Mutations of a helical minibinder against Aquifex aeolicus aq_1176

Target, the uncharacterized protein aq_1176: MATKAIPKEQWEKYFDNLSKNLPAVEVQLEVVDKEIGDQVEVEYSPLLGLSYDPKDDVFEIQFRETHDHLIYHPKEIYVEEEDGKITTIEVVDKEGTRYILRIKPAIPLPE

Starting binder, 79 residues: MSEEERERRRRIEAELRRVKKRIDWLKGQIVNHERTIKNLRKNGGDPEEIKRYIKVLKDVKEALAEALARERELEAMLQ

Predicted structure:
């Protein structure tokens, strides 16, 4: 298992490529906030896409439900790998809130 | 144009950018998922994997229809 930080300059292309080639997977969203605590916000559900918009500095998580899963001003994005595949993506915003996406089954690295 | 009107347009334009990206991915995913299901059935693939792809493919198709409708709404708001 290896954890890698993705450079911010690569976020838009990384997630566009990942989303375009996304296999059929389910993802759990856990949110860890120092004021609210640790909560599973979305139980394992089909993931439709992930994106970063540099113009507005916002990361979006798209599930089938029309929820506003927008993370404004993400500071760091980490990818956990196992056997060369992504198992977890963590987004940390500027306020320190951690958005942890656990992916089942693991997905290939984007090109 | 007022400050409120300018902010409203910015928010609409931002959502439209996200929706346009979403449409692009979903179209690609439909093609890929249909091909994957066909190949898995042809090659005797894992039934649970096939079931997962069928479930997700349905969701992707519904999401695409909704995204296309949302795109039209957002474009109309900018007129």
């Amino acid at each position: 298992m290896a954890t890698k930080a993705i450079p911010k300059e690569q976020w838009e292309k990384y997630f566009d490529n990942l989303s375009k080639n996304l296999p059929a997977v389910e993802v759990q969203l856990e949110v860890v906030d120092k004021e609210i605590g640790d909560q599973v916000e979305v139980e394992y559900s089909p993931l439709l896409g992930l994106s970063y918009d540099p113009k507005d500095d916002v990361f979006e998580i798209q599930f089938r439900e029309t929820h506003d899963h927008l993370i404004y001003h993400p500071k760091e994005i980490y990818v956990e790998e196992e056997d060369g595949k992504i198992t977890t993506i963590e987004v940390v915003d500027k306020e320190g809130t951690r958005y942890i996406l656990r992916i089942k089954p693991a997905i290939p690295l984007p090109e | 144009m007022s400050e409120e009107e300018r902010e409203r347009r910015r928010r609409i334009e931002a959502e439209l950018r996200r929706v346009k990206k979403r449409i692009d991915w979903l179209k690609g995913q439909i093609v890929n998922h249909e091909r994957t299901i066909k190949n898995l059935r042809k090659n005797g693939g894992d039934p649970e994997e096939i079931k997962r792809y069928i479930k997700v493919l349905k969701d992707v198709k519904e999401a695409l229809a909704e995204a296309l409708a949302r795109e039209r709404e957002l474009e109309a708001m900018l007129q």

The site spans a group of target strands carrying L48, D53, E60 and Q62, a helix carrying E12, D16, S19 and K20, and nearby loops. Binder helix 1 faces the strands and helix, while helix 2 meets the loops around target A24, P46 and R64. All structures and effects described here are computed, not measured. Each mutant is made from the template, meaning the best binder so far, which at first is the starting design.

R22K with W25Q, both in helix 1, leaves predicted affinity about the same. K22 still lies against target Q62 but trades a salt bridge with E60 for one with D68. Q25 gives up most of the tryptophan's broad packing and forms hydrogen bonds to target D16 and the L50 backbone, which may compensate.

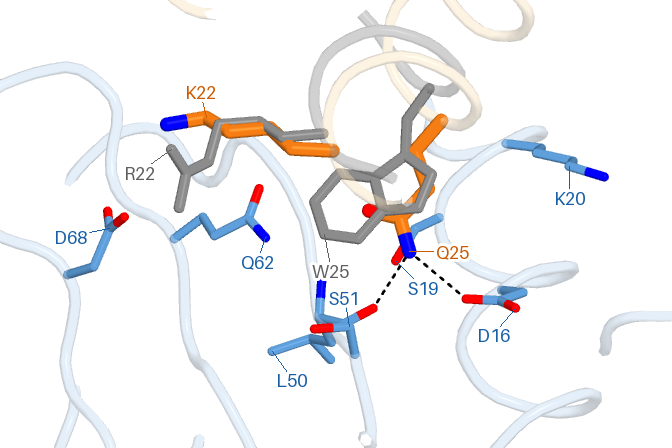
W25Q and R22K near target D16, S19, Q62 and D68, with old side chains gray, new ones orange and target residues blue. Throughout, dashed lines are the polar contacts of just the one model drawn; a bond that most other predictions lack is treated as absent in the text.

A14R in helix 1 with Y53R in helix 2 makes little difference to the modelled interaction. R14 reaches target D56, which alanine only grazes, and forms a salt bridge, while R53 loses the tyrosine's contact with target A24. Gain and loss may cancel.

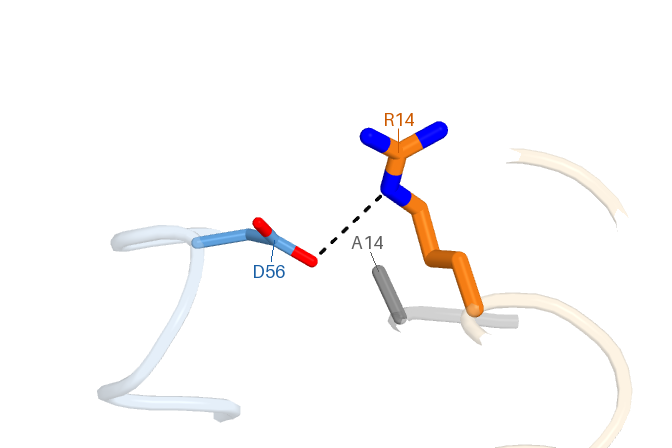
A14R beside target D56.

The A14G and E62Q mutant is predicted to bind about as well as the template. Glycine, like alanine, makes only marginal contact. In helix 2, Q62 loses the salt bridge to target R64, suggesting that this pair is dispensable while binder E66 supplies another.

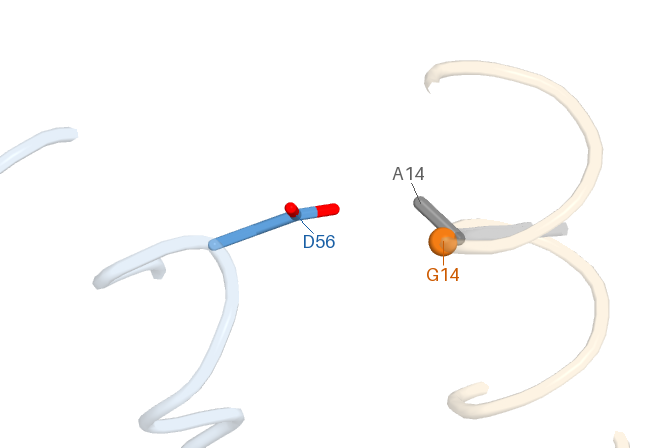
A14G next to target D56.

With W25Q and Q29V, predicted affinity falls and the template is kept. Q25 offers just a hydrogen bond to target D16 in place of the ring's packing. The valine side chain cannot reproduce the hydrogen bonds from Q29 to the target backbone at S19 and L48. Since W25Q is tolerated alongside R22K, Q29V or the combined loss is the likelier cause.

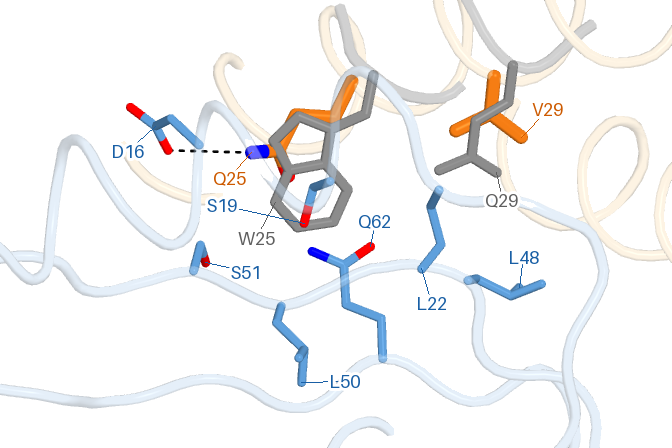
W25Q and Q29V among target D16, S19, L22 and L48.

Q29H with R52W has no clear effect on predicted binding. H29 retains the hydrogen bond to the target's S19 backbone and rests against L22. In helix 2, W52 preserves the arginine's bond to the target's A24 backbone, exchanging contact with P105 for V25 and E26.

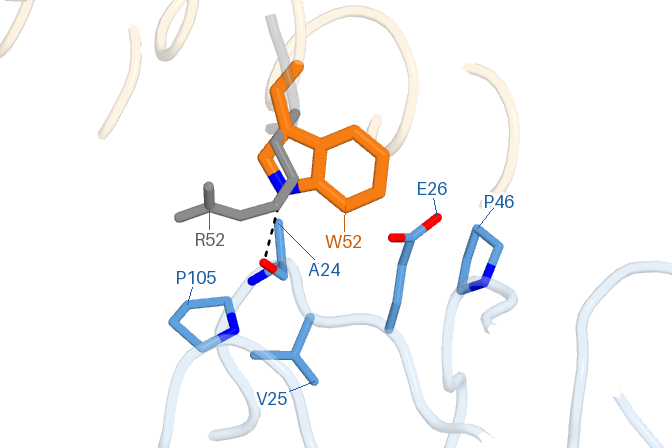
R52W with target A24, V25, E26 and P105.

After Y53M and D59Q, both in helix 2, the modelled interaction is essentially unchanged. M53 loses contact with target A24, and Q59 only brushes target R64, against which the aspartate lies. Neither original contact appears essential.

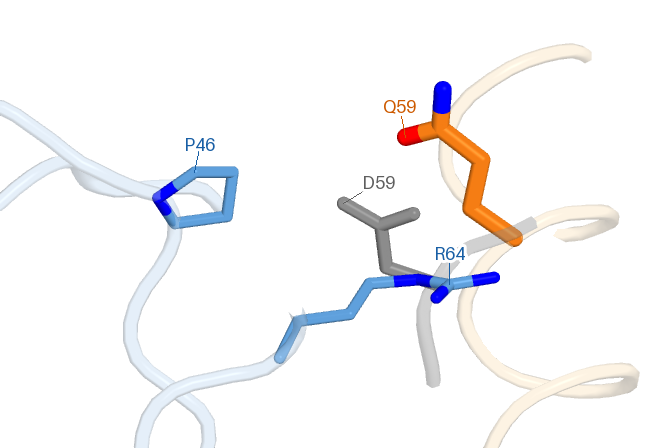
D59Q near target P46 and R64.

H33Y with R52L keeps predicted affinity level. In helix 1, Y33 maintains the packing against target P23, and its hydroxyl allows new hydrogen bonds to the L22 and P23 backbone. L52 sits against target A24 and E26 but lacks the arginine's backbone bond and P105 contact.

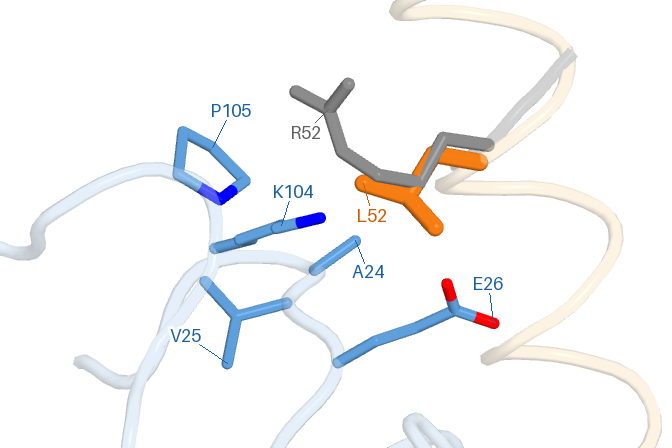
R52L with target A24, E26 and P105.

Combining W25Q with H33Y yields no appreciable change in predicted binding. Q25 hydrogen bonds to target D16, Q62 and the L50 backbone, and Y33 again engages the target backbone at L22 and P23. Polar contacts may thus stand in for the tryptophan's packing.

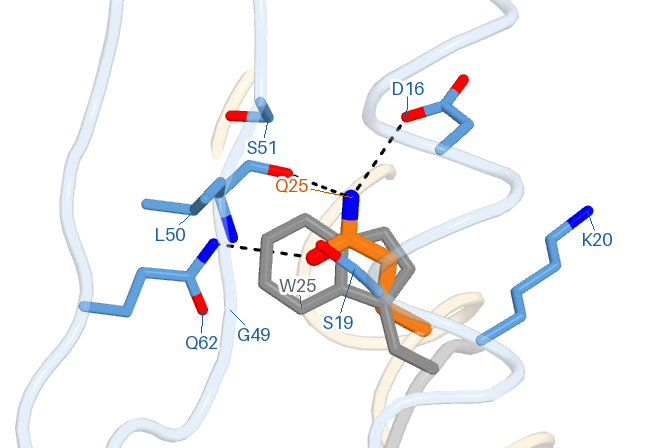
W25Q among target D16, S19, L50 and Q62.

The Q29E and D59F mutant is predicted to bind worse and is set aside. Glutamate lacks the amide donor of glutamine, and the hydrogen bonds to the target backbone at S19 and L48 disappear. F59 keeps contact with target R64 and adds P46. Together with Q29V and Q29H, this suggests that position 29 needs a donor, although no mutant tests it alone.

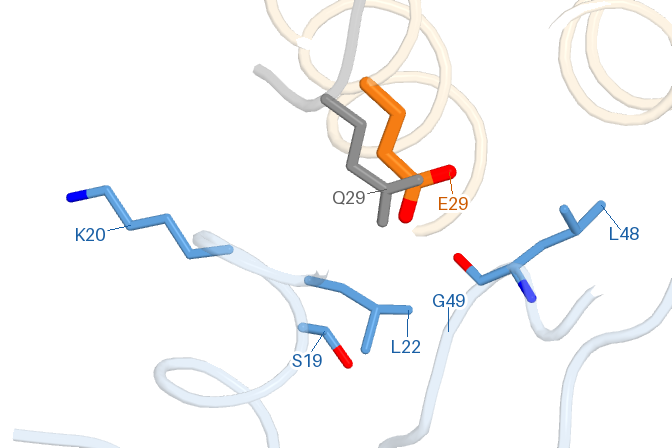
Q29E near target S19, L22, L48 and G49.

K21R with W25D, both in helix 1, weakens the modelled interaction, so the template stands. R21 keeps the salt bridges to target E12 and D16 and adds D53, but loses a bond to the Y52 backbone. D25 sheds most of the ring's packing and places a negative charge near target D16, a plausible source of repulsion.

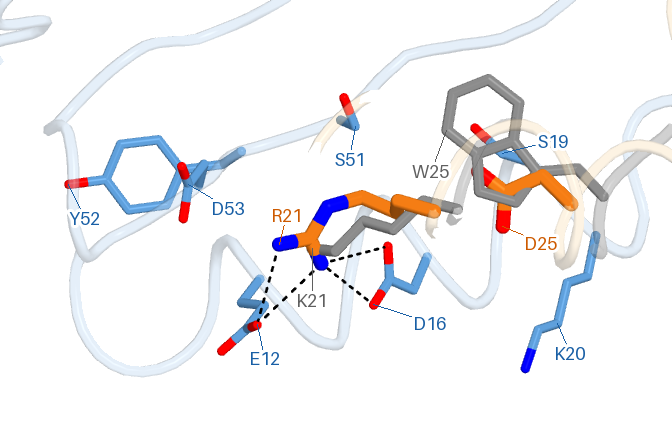
K21R and W25D with target E12, D16, S19 and D53.

R22F with W25D leaves predicted affinity roughly where it is. F22 gives up the salt bridge to target E60 and the hydrogen bond to Q62, and lies against L48 and Q62. D25 scarcely reaches the target, and here makes no close approach to the charge of D16. Either that or the new aromatic packing could explain why aspartate is tolerated.

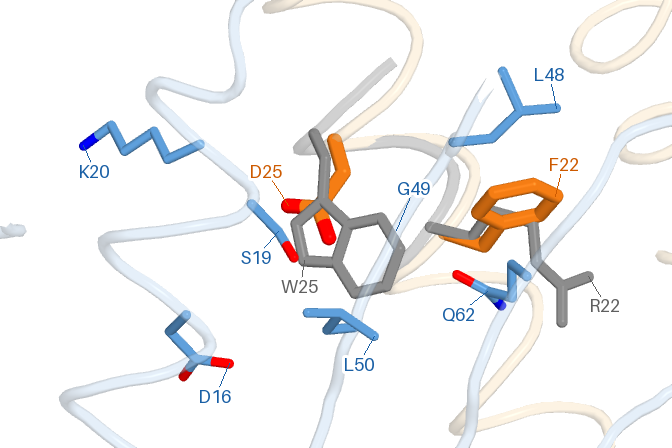
W25D and R22F near target D16, S19, L48 and Q62.

R22F with R52L is predicted to bind better, and this mutant becomes the template. Both mutations replace arginine with a hydrophobic side chain: F22 covers target L48 and Q62, and L52 meets target A24 and E26. Binder R18 also gains salt bridges to target D53 and D56. Burial of nonpolar surface may outweigh the lost polar bonds, but each mutation has appeared in a neutral pair, so neither can take sole credit.

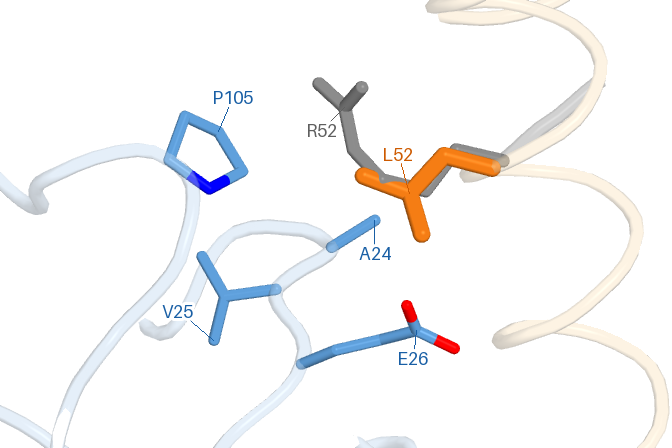
R52L beside target A24, V25, E26 and P105.

On this template, K21R with E66D does little to predicted affinity. R21 bridges to target E12 as well as D16, but loses the lysine's packing against D16. In helix 2, the shorter D66 preserves the salt bridge to target R64.

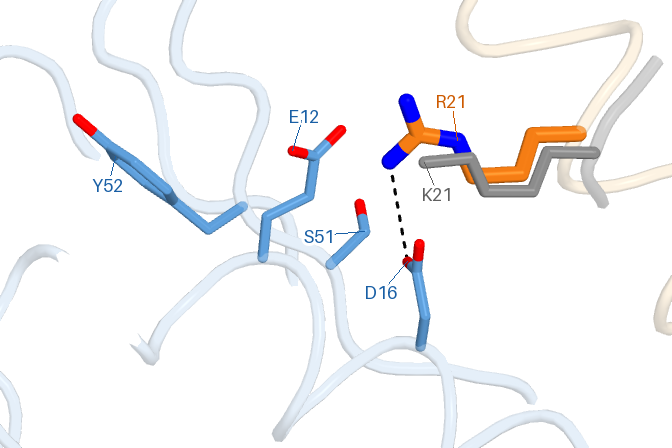
K21R with target E12 and D16.

K21R with F22K gives a modelled interaction of similar strength. R21 pairs with target E12, D16 and D53, while K22 hydrogen bonds to target Q62 and loses the ring's contact with L48. Binder R18 drops its bridges to target D53 and D56, so charge pairing seems mostly redistributed.

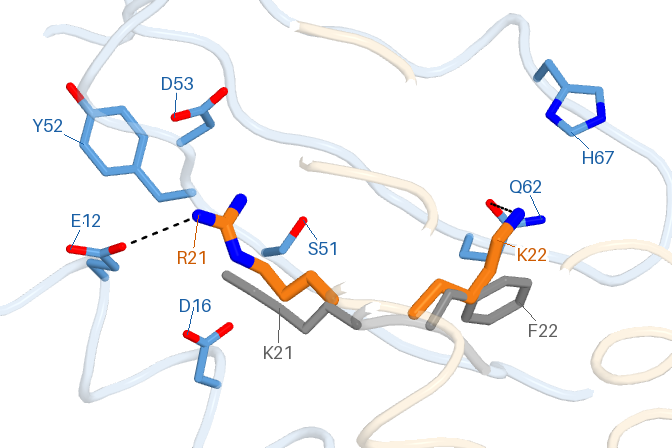
K21R and F22K among target E12, D16, D53 and Q62.

With W25H and E66D, predicted affinity rises, and both mutations enter the template. H25 loses contact with target L50 and S51, but stays against D16, S19 and K20 and adds a hydrogen bond to D16. Binder D24 gains a salt bridge to target K20. A smaller, polar ring may suit this polar helix face. Because D66 simply keeps its bridge to target R64, histidine is the likelier contributor, though it is not tested alone.

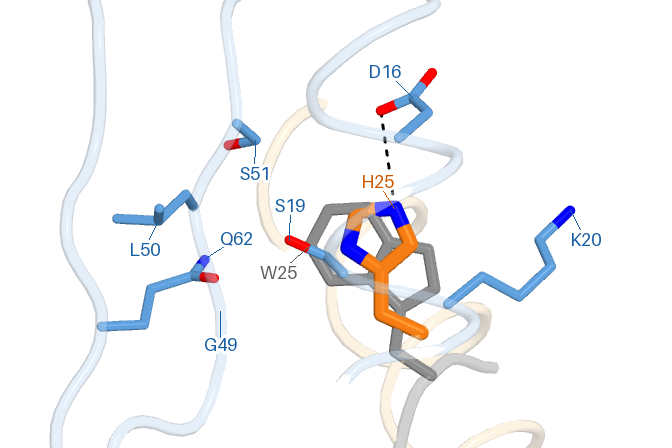
W25H beside target D16, S19 and K20.

R18Y with D59Q lowers predicted affinity, and neither is retained. In helix 1, Y18 touches target E60 and Q62 and hydrogen bonds to D68, but forfeits the arginine's salt bridge to E60 and contact with L70. Q59 adds contacts with target P46 and E65, while binder K21 loses its bridge to target D16. As D59Q is tolerated in an earlier pair, removing positive charge from this acidic patch is the more probable cost.

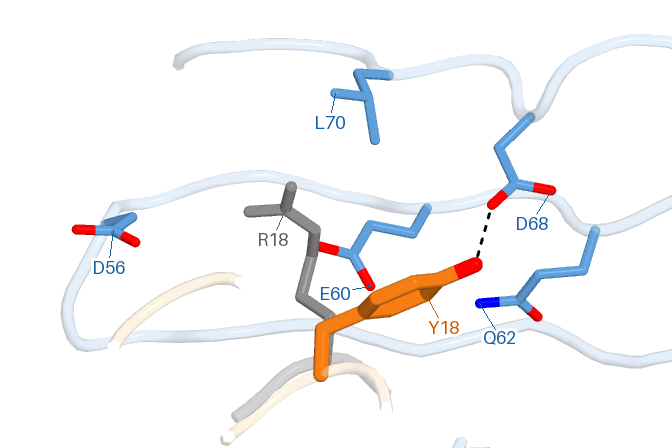
R18Y among target E60, Q62, D68 and L70.

R10Y with G28P, both in helix 1, makes the modelled interaction slightly stronger, and the pair is carried forward. Whereas R10 has no lasting contact, Y10 rests on target D56 and hydrogen bonds to it and to the target's K55 backbone. P28 lies against target K20, which glycine hardly reaches. Either addition may help, although proline usually strains a helix.

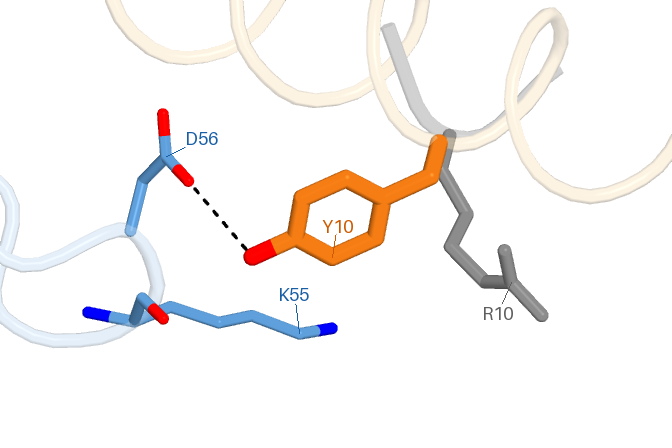
R10Y next to target K55 and D56.

K55V with A63D, both in helix 2, is predicted to bind much like the template, which is kept. V55 loses the lysine's salt bridge to target E26 and its contact with P46. D63 settles against target L48 and binder D59 gains a bridge to target R64, possibly offsetting the loss.

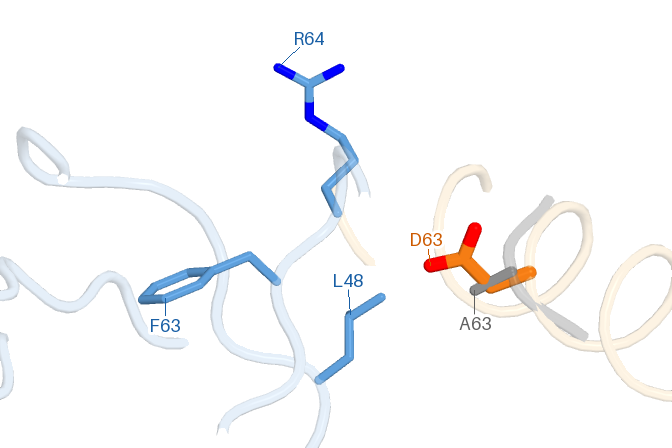
A63D near target L48, F63 and R64.

The best design overall carries R10Y, R22F, W25H, G28P, R52L and E66D. It is predicted to bind far better than the starting design, and its interface is modelled with confidence.

Final binder: MSEEERERRYRIEAELRRVKKFIDHLKPQIVNHERTIKNLRKNGGDPEEIKLYIKVLKDVKEALADALARERELEAMLQ

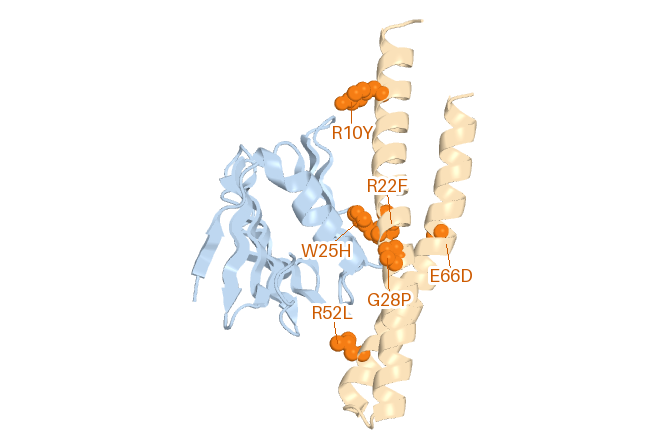
The final complex, with the target pale blue, the binder pale orange and side chains that differ from the start as orange spheres.

For this target, the predictions favor a helix 1 that presents positive side chains at 17, 18 and 21 to target E12, D16, D53, D56 and E60. Further along, they favor phenylalanine at 22 against target L48 and Q62, histidine at 25 against target D16 and S19, and a hydrogen bond donor at 29 for the target backbone. Tyrosine at 10 with proline at 28 adds a slight predicted gain. In helix 2, the favored design places hydrophobic residues at 52 and 56 against target A24, and acidic residues around target R64. Binder positions 14, 33, 53, 55 and 62 tolerate the substitutions tried.

The predictions argue against valine or glutamate at binder position 29, an acid at 25 that approaches target D16, and tyrosine in place of binder R18. Because the mutations come in pairs, these preferences for single positions are inferences. Extra salt bridges or hydrogen bonds often leave predicted affinity unchanged, so each is best weighed against the contacts lost with it.